The starting design was a 67-residue minibinder set against a Uma2 family endonuclease from Armatimonas, or possibly one domain of it. All structures and changes in binding described here were computed, and none was measured.

Target sequence: MEARQKVSPQEYLAWENSHECRSEYRDGEILAMAGASAPHNRIVANLLGELHQPLKGKPCDVYPSDLKTRVTATRYTYPDVIIVCGEPLFDSEASDVLTNPTVVFEVLSPSTEAADRGEKFSAYQQCESLQEYVLIAQDKVSVERYTRQESGLWLYERLAKREDTLTLSSVSASLSLDEIYYRVSV

Starting binder sequence: QPPPVYLVDMADVLAALERDPDVRRAAAALEADGFTVQLGFMDRNGSGRYTPDVDRLVLLIRPPPPR

A model of the two together, with the target as the first chain:
């Protein structure tokens, strides 16, 4: 069959469970995931390290890149870093597929940048629990944040100075861009 | 209390966006996906005017209506 056959979410979940590689899913398509660069991994480590201690004792937890997230009924991702506040909730048909992220961080790469600003945000904004969506460049000092507003709107801003502070008011934590980019050559 | 956000009318949008290619790309991606986007700034010094190097450009984003 020359035409590409759409894969249902259930078929995707079964397929991924039987394969040893992680993949994302969008509207009937299984999407391959590329390996992450050294700067990408450094930024993720910095985020996890800087967020761990401030969140202790609060009702929020931080998760690394391995927690599959159902963003919509037809979009599954592996966010680079996740914060979940309150009880983490999981897909009724798949264990360990998160459904209620509070904050999602994505580290941008050339191959994903357009998608992260476009269709991924379009999917994430439909996720009722999500309060903040954060994009972190790995090739320059640049952090972009989309913050859900009370009126159903979102506010986008870009932070571009190392002394700038990313204040995650939805989780009562903050970190400077200098902390995010610690020992990242930019 | 976060700084106040002022919206810029459409006549000024293109000029402001040319000063920040990353903000321009973000706005374009959102509009391509059916979002309504308005340019504004976060007035960090209380001047009521956009002050480069002090104020921050922002986008106010409205999702498209449900089908």
């Amino acid at each position: 069959m020359e035409a590409r056959q759409k894969v249902s979410p259930q078929e995707y979940l079964a397929w991924e469970n039987s394969h040893e590689c992680r993949s994302e899913y969008r509207d009937g398509e299984i999407l391959a995931m590329a390996g992450a660069s050294a700067p990408h991994n450094r930024i993720v480590a910095n985020l996890l390290g800087e967020l761990h201690q401030p969140l202790k004792g609060k009702p929020c937890d931080v998760y690394p890149s391995d927690l599959k997230t159902r963003v919509t009924a037809t979009r599954y991702t592996y966010p680079d870093v996740i914060i979940v506040c309150g009880e983490p909730l999981f897909d009724s048909e798949a264990s360990d597929v998160l459904t209620n992220p509070t904050v999602v961080f994505e580290v941008l790469s050339p191959s994903t940048e357009a998608a992260d600003r476009g269709e991924k945000f379009s999917a994430y904004q439909q996720c009722e629990s999500l309060q903040e969506y954060v994009l972190i460049a790995q090739d320059k000092v640049s952090v972009e944040r989309y913050t859900r507003q009370e009126s159903g709107l979102w506010l986008y801003e870009r932070l571009a100075k190392r002394e700038d502070t990313l204040t995650l008011s939805s989780v009562s934590a903050s970190l400077s861009l200098d902390e995010i980019y610690y020992r990242v050559s930019v | 209390q976060p700084p106040p956000v002022y919206l810029v009318d459409m006549a000024d949008v293109l000029a402001a966006l040319e000063r920040d290619p990353d903000v321009r790309r973000a706005a374009a991606a959102l509009e391509a996906d059916g979002f309504t986007v308005q340019l504004g700034f976060m007035d960090r010094n209380g001047s009521g005017r956009y002050t480069p190097d002090v104020d921050r450009l922002v986008l106010l984003i409205r999702p498209p209506p449900p089908r």

Residues numbered above 100 belong to the target, and the rest to the binder. The binder's second strand paired with a target strand through backbone hydrogen bonds, Leu59 to Tyr156 and Ile61 to Trp154. Its second helix lay against target Phe121, Tyr146 and Tyr156. Binder Asp20 and Asp22 formed salt bridges with target Arg158, and binder Arg56 with target Glu157 and Asp164. Each step mutated the incumbent, the best design up to that point.

## Step 1: positions 30 and 60

After p.Leu30Met/p.Leu60Phe, the binder was predicted to bind much as before, and the incumbent stayed. In the helix, Met30 kept leucine's contact with target Phe121 but lost Tyr146. On the strand, Phe60 leaned on target Leu155 instead of Leu153. These exchanges among hydrophobic side chains seemed to shift the packing without adding to it.

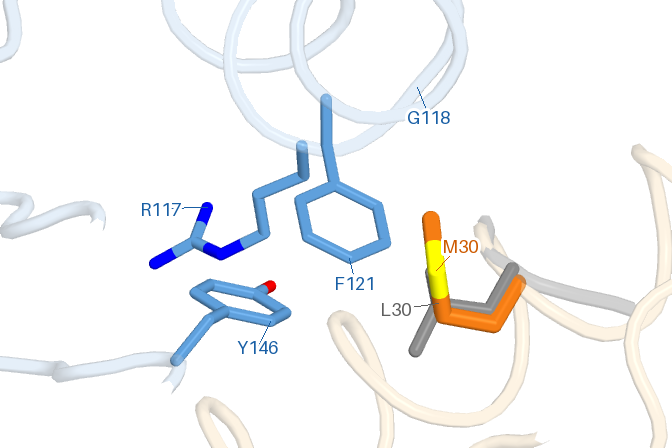
The p.Leu30Met site with target Arg117, Gly118, Phe121 and Tyr146, showing the old side chain in gray, the new in orange and target residues in blue. Here and below, any dashes link polar atoms that lie close in one sampled model; the description keeps to bonds found in a majority of the models.

## Step 2: positions 22 and 33

Given p.Asp22Gly/p.Asp33Gln, the variant was expected to roughly equal the incumbent, and was set aside. Gly22 gave up salt bridges to target Lys140 and Arg158, but also escaped the like charge of Glu113. Gln33 rested on target Gly118 and Glu119, without aspartate's hydrogen bond to the Glu119 backbone. Relief from repulsion may have offset the lost attractions.

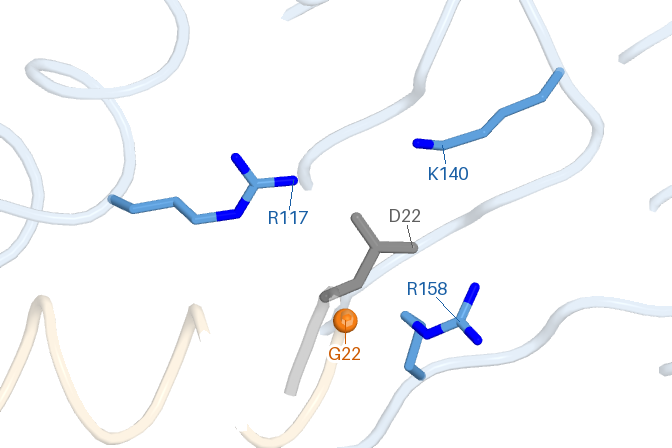
The p.Asp22Gly site with target Arg117, Lys140 and Arg158.

## Step 3: position 5

With p.Val5Ile, the binder appeared to bind more tightly in the model, and this variant became the incumbent. Val5, in a loop near the N-terminus, had made no lasting target contact. Isoleucine, one carbon larger, reached target Leu155, so added hydrophobic packing was the probable source of the gain.

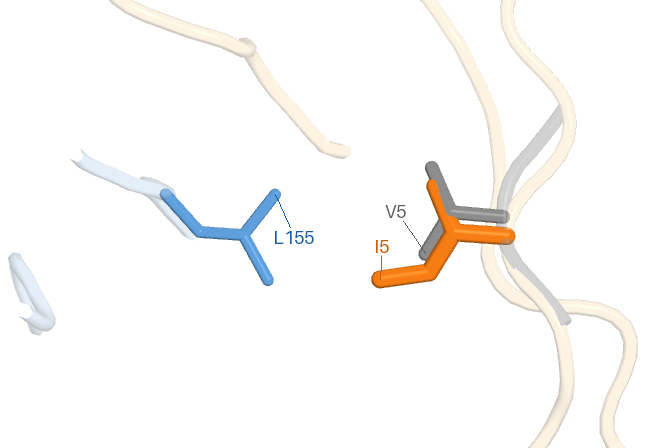
The p.Val5Ile site with target Leu155.

## Step 4: positions 4 and 33

Recognition of the target was predicted to continue essentially unaltered under p.Pro4Lys/p.Asp33Glu, and neither mutation was kept. Loop position 4 made no stable target contact as either residue. Glu33 lost the hydrogen bond to the target backbone but lay along Gly118, Glu119 and Ser122, possibly an even trade.

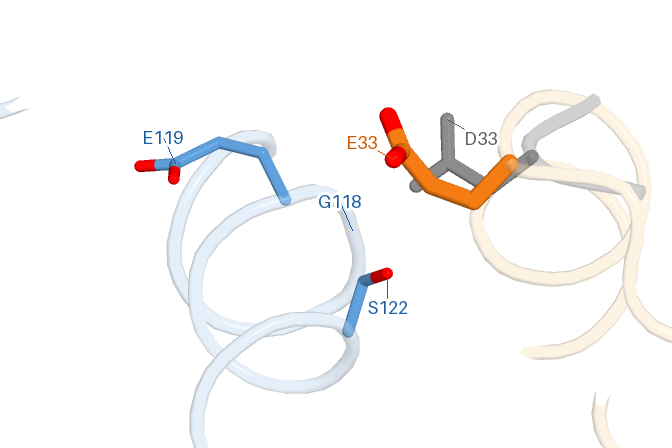
The p.Asp33Glu site with target Gly118, Glu119 and Ser122.

## Step 5: position 26

With p.Ala26Trp, computed binding came out much weaker than for the incumbent, and the mutation was dropped. Ala26 had sat against target Tyr156. Tryptophan only grazed that ring and Arg158, and binder Val23 lost its own contact with Tyr156. The bulky indole probably found no room and displaced the helix.

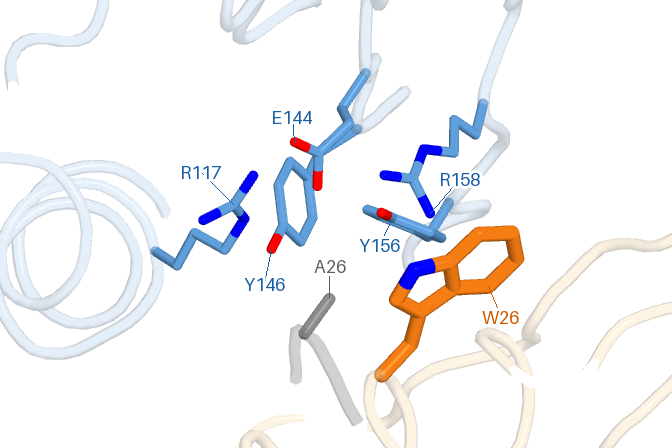
The p.Ala26Trp site with target Arg117, Glu144, Tyr146, Tyr156 and Arg158.

## Step 6: positions 44 and 56

After p.Arg44His/p.Arg56Tyr, the binder was predicted to bind far more loosely, so the incumbent stood. Tyr56 still touched target Leu159, but a neutral ring could not replace arginine's salt bridges to Glu157 and Asp164. Loop residue Arg44 had only brushed Asp164, and histidine made no lasting contact. Position 56 was the likelier cause, though both mutations withdrew positive charge from this acidic patch.

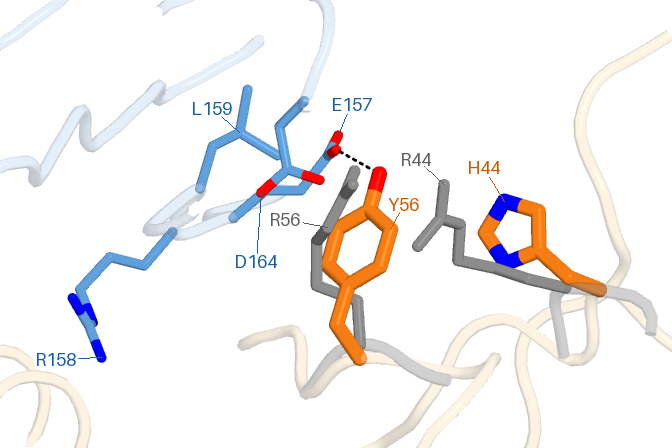
The p.Arg44His/p.Arg56Tyr sites with target Glu157, Arg158, Leu159 and Asp164.

## Step 7: position 57

Given p.Leu57Phe, the variant was expected to fall short of the incumbent, and was discarded. Both side chains at this strand position barely reached target Tyr156, Glu157 and Arg158, so the contacts did not explain the loss. The larger ring may have disturbed the binder's own packing.

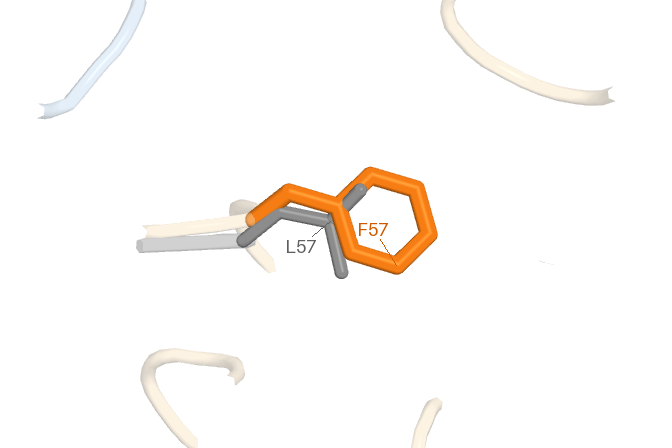
The p.Leu57Phe site, with no target residue near enough to draw.

## Step 8: positions 20 and 61

With p.Asp20Tyr/p.Ile61Trp, the binder appeared to bind much less tightly in the model, and the pair was rejected. The complex could not be placed with confidence, leaving the new contacts unknown. Asp20 had supplied a loop salt bridge to target Arg158, while Ile61 had fitted against Tyr146 and Trp154. Lost charge, excess bulk or both could have been responsible.

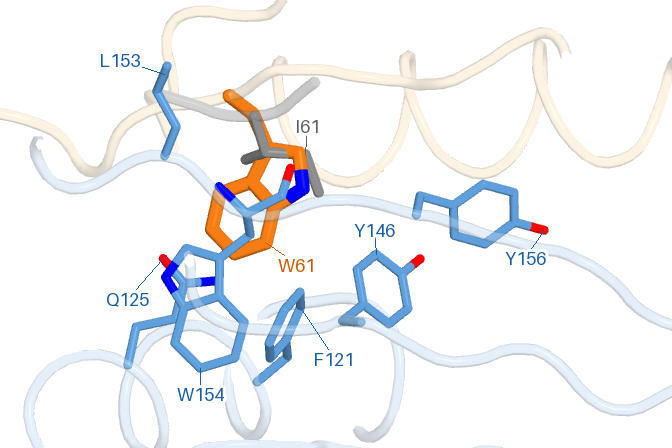
The p.Ile61Trp site with target Phe121, Gln125, Tyr146, Leu153, Trp154 and Tyr156.

## Step 9: positions 29 and 30

Recognition was predicted to deteriorate under p.Ala29His/p.Leu30Phe, and the incumbent remained. His29 lost alanine's contact with target Arg117. Phe30 kept Tyr146 but exchanged Phe121 for Tyr156, from which binder Val23 came away. Two larger side chains on this helix face may have altered its seating.

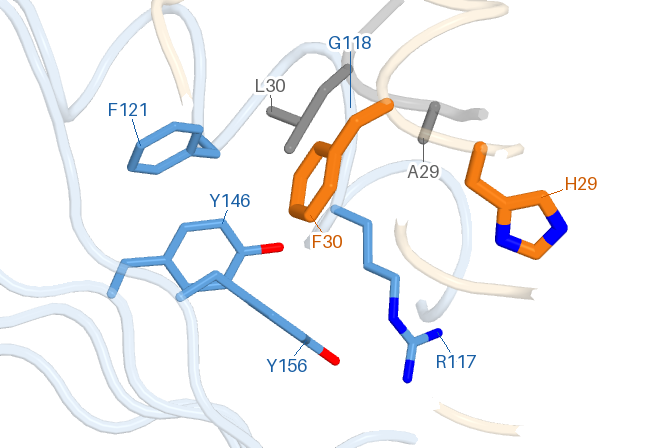
The p.Ala29His/p.Leu30Phe sites with target Arg117, Gly118, Phe121, Tyr146 and Tyr156.

## Step 10: positions 22 and 53

With p.Asp22Glu/p.Asp53Gly, computed binding came out weaker than for the incumbent, and both were dropped. In the incumbent, Asp22 bridged target Arg117, Lys140 and Arg158, whereas glutamate held only the first two bridges. Gly53 lost the loop's backbone hydrogen bond to target Lys161. Since glycine had been tolerated at position 22 in step 2, the more flexible loop at 53 was a plausible, unproven cause.

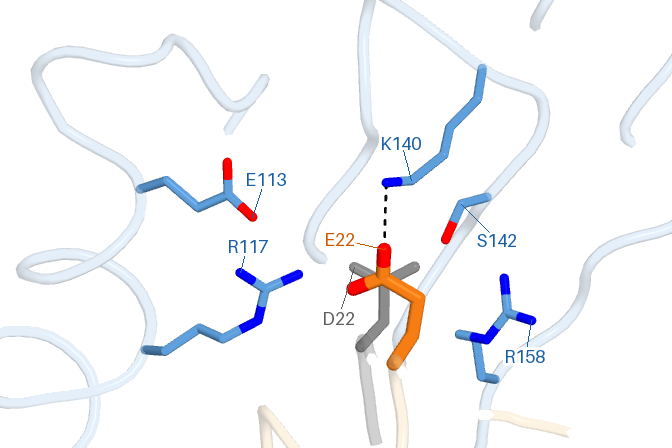
The p.Asp22Glu site with target Glu113, Arg117, Lys140, Ser142 and Arg158.

## Step 11: positions 9 and 60

After p.Asp9Pro/p.Leu60Glu, the binder was predicted to bind tighter, and both mutations passed into the new incumbent. Position 9 had no stable target contact before or after. Glu60 lay on target Leu153 as leucine had, and binder Pro63 now joined it there. Proline may have stiffened the loop around position 9, but neither mutation could be credited alone.

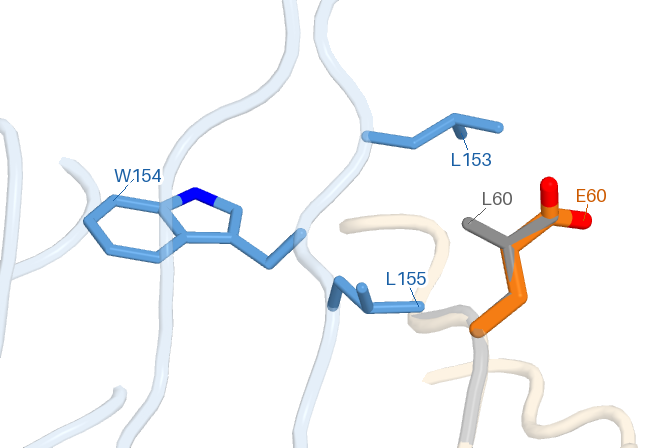
The p.Leu60Glu site with target Leu153, Trp154 and Leu155.

## Step 12: position 57

Given p.Leu57Asn, the variant was expected to fall far short of the incumbent, and was not retained. Asparagine had the same marginal target contacts as leucine, though binder Asp22 lost its bridge to target Arg117. Taken with the phenylalanine result, this suggested that leucine's shape and hydrophobicity supported the binder's fold.

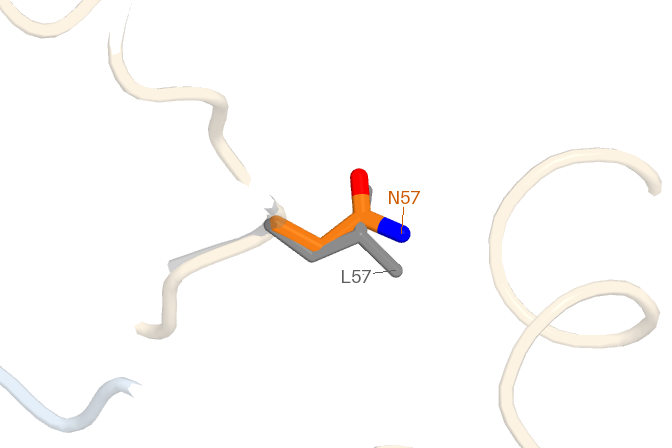
The p.Leu57Asn site, with no target residue near enough to draw.

## Step 13: positions 10 and 33

With p.Met10Ser/p.Asp33Glu, the binder appeared to bind more tightly in the model, and the pair was carried forward. Loop position 10 made no lasting target contact either way. Glu33 again traded its hydrogen bond for contact along target Gly118, Glu119 and Ser122. That trade had brought no gain in step 4, so Ser10 or the changed background may have mattered in ways the contacts did not reveal.

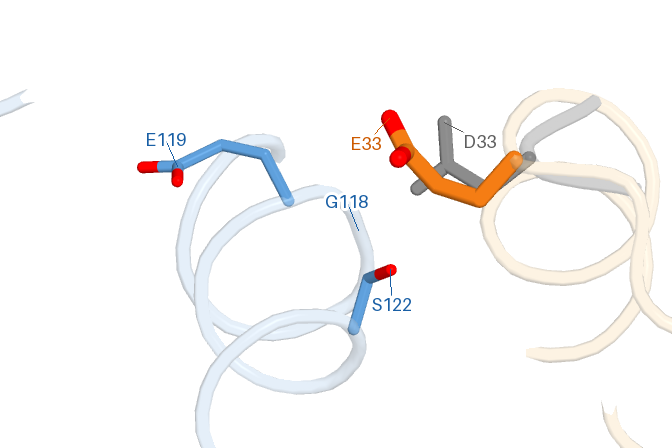
The p.Asp33Glu site with target Gly118, Glu119 and Ser122.

## Step 14: position 61

Recognition was predicted to deteriorate sharply under p.Ile61Lys, which was rejected. No reliable binding arrangement emerged. Isoleucine had nestled against target Tyr146 and Trp154 while its backbone paired with Trp154. Burying a charged amine in this aromatic site was probably costly.

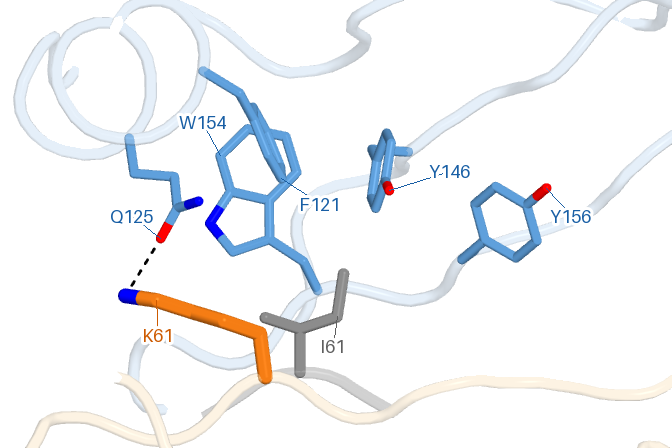
The p.Ile61Lys site with target Phe121, Gln125, Tyr146, Trp154 and Tyr156.

## Step 15: position 60

With p.Glu60Arg, computed binding came out about equal to the incumbent's, and glutamate stayed. Glu60 had rested on target Leu153, whereas arginine merely skimmed Leu153, Trp154 and Leu155. Tolerance of a charge reversal suggested an exposed position with little preference.

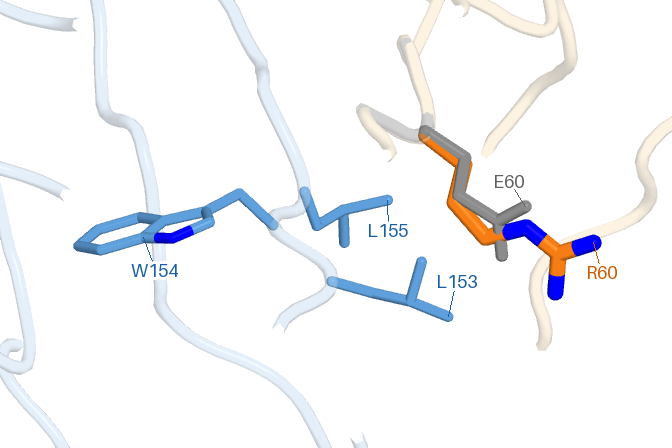
The p.Glu60Arg site with target Leu153, Trp154 and Leu155.

## Step 16: positions 26 and 30

After p.Ala26Asp/p.Leu30Ile, the binder was predicted to bind far more loosely, and the incumbent was kept. Asp26 gained a salt bridge to target Arg117 and a hydrogen bond to Tyr156, but sat near the like charge of Glu144. Meanwhile binder Asp22 lost Arg117, Val23 lost Tyr156, and Ile30 held Tyr146 without Phe121. The new polar contacts apparently could not repay the repulsion and lost packing.

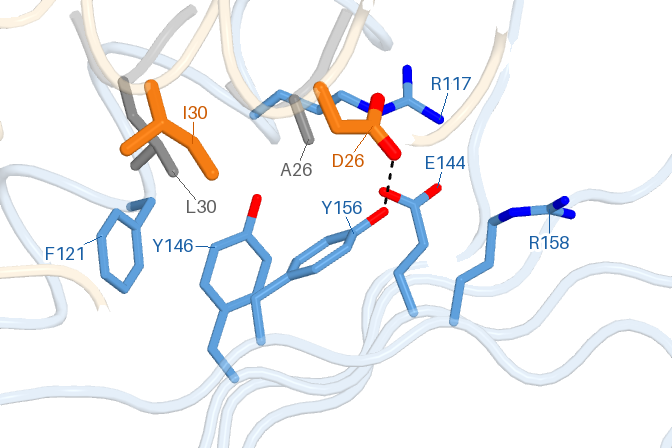
The p.Ala26Asp/p.Leu30Ile sites with target Arg117, Phe121, Glu144, Tyr146, Tyr156 and Arg158.

## Step 17: position 33

Given p.Glu33Met, the variant was expected to roughly match the incumbent, and was not adopted. Methionine kept contact with target Gly118 and Glu119 but not Ser122. This helix position seemed to have no particular need for a negative charge.

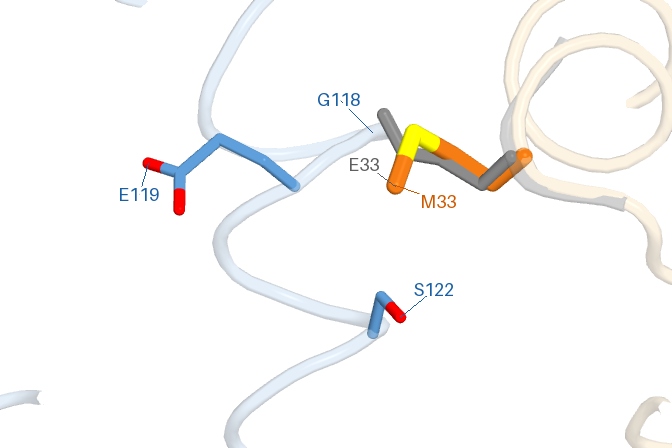
The p.Glu33Met site with target Gly118, Glu119 and Ser122.

## Step 18: positions 57 and 61

With p.Leu57Gln/p.Ile61Leu, the binder appeared to bind much less tightly in the model, and both were discarded. Leu61 preserved the packing on target Tyr146 and Trp154 and the backbone pairing, while Gln57 remained as peripheral as leucine. The asparagine result pointed toward a polar residue at 57 as the problem, although Leu61 was never tested alone.

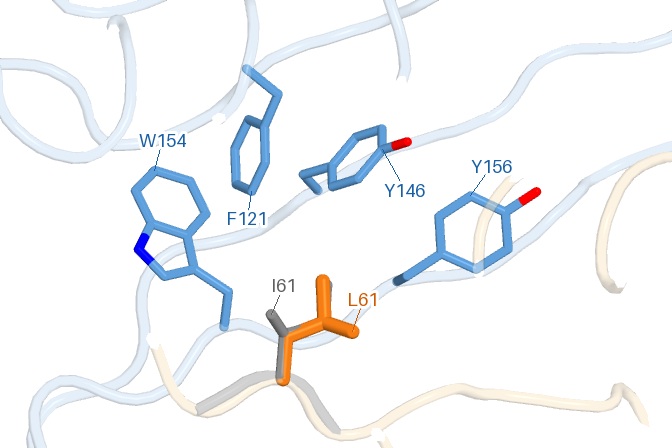
The p.Ile61Leu site with target Phe121, Tyr146, Trp154 and Tyr156.

## The final design

The best design came from step 13. It carried p.Val5Ile/p.Asp9Pro/p.Met10Ser/p.Asp33Glu/p.Leu60Glu, had a confidently modelled interface, and was predicted to bind far better than the start.

Final binder sequence: QPPPIYLVPSADVLAALERDPDVRRAAAALEAEGFTVQLGFMDRNGSGRYTPDVDRLVLEIRPPPPR

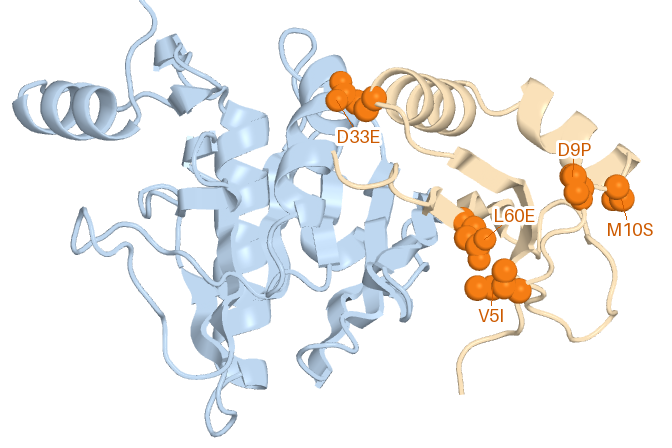
The whole final complex, with the target in pale blue, the binder in pale orange and the side chains that differ from the start as orange spheres.

The predictions favored a binder that paired its strand with target Trp154 and Tyr156 through Leu59 and Ile61, and covered the neighboring aromatic surface with closely fitted side chains. That meant isoleucine at 61, a small alanine at 26 against Tyr156, and probably leucine at 30 across Phe121 and Tyr146. Isoleucine at 5, reaching target Leu155, was the only mutation predicted to help when tested alone. Arginine at 56 appeared to suit target Glu157 and Asp164, and leucine at 57 was preferred despite its slight target contact.

Positions 33 and 60 accepted varied chemistry, and the salt bridges of Asp22 seemed dispensable in the one variant that removed them all. The predictions argued against bulk at 26, lysine at 61, and polar or aromatic replacements at 57. On the evidence of paired mutations only, they also discouraged aspartate at 26, tryptophan at 61, larger residues at 29 and 30, and giving up Asp20, Asp53 or Arg56.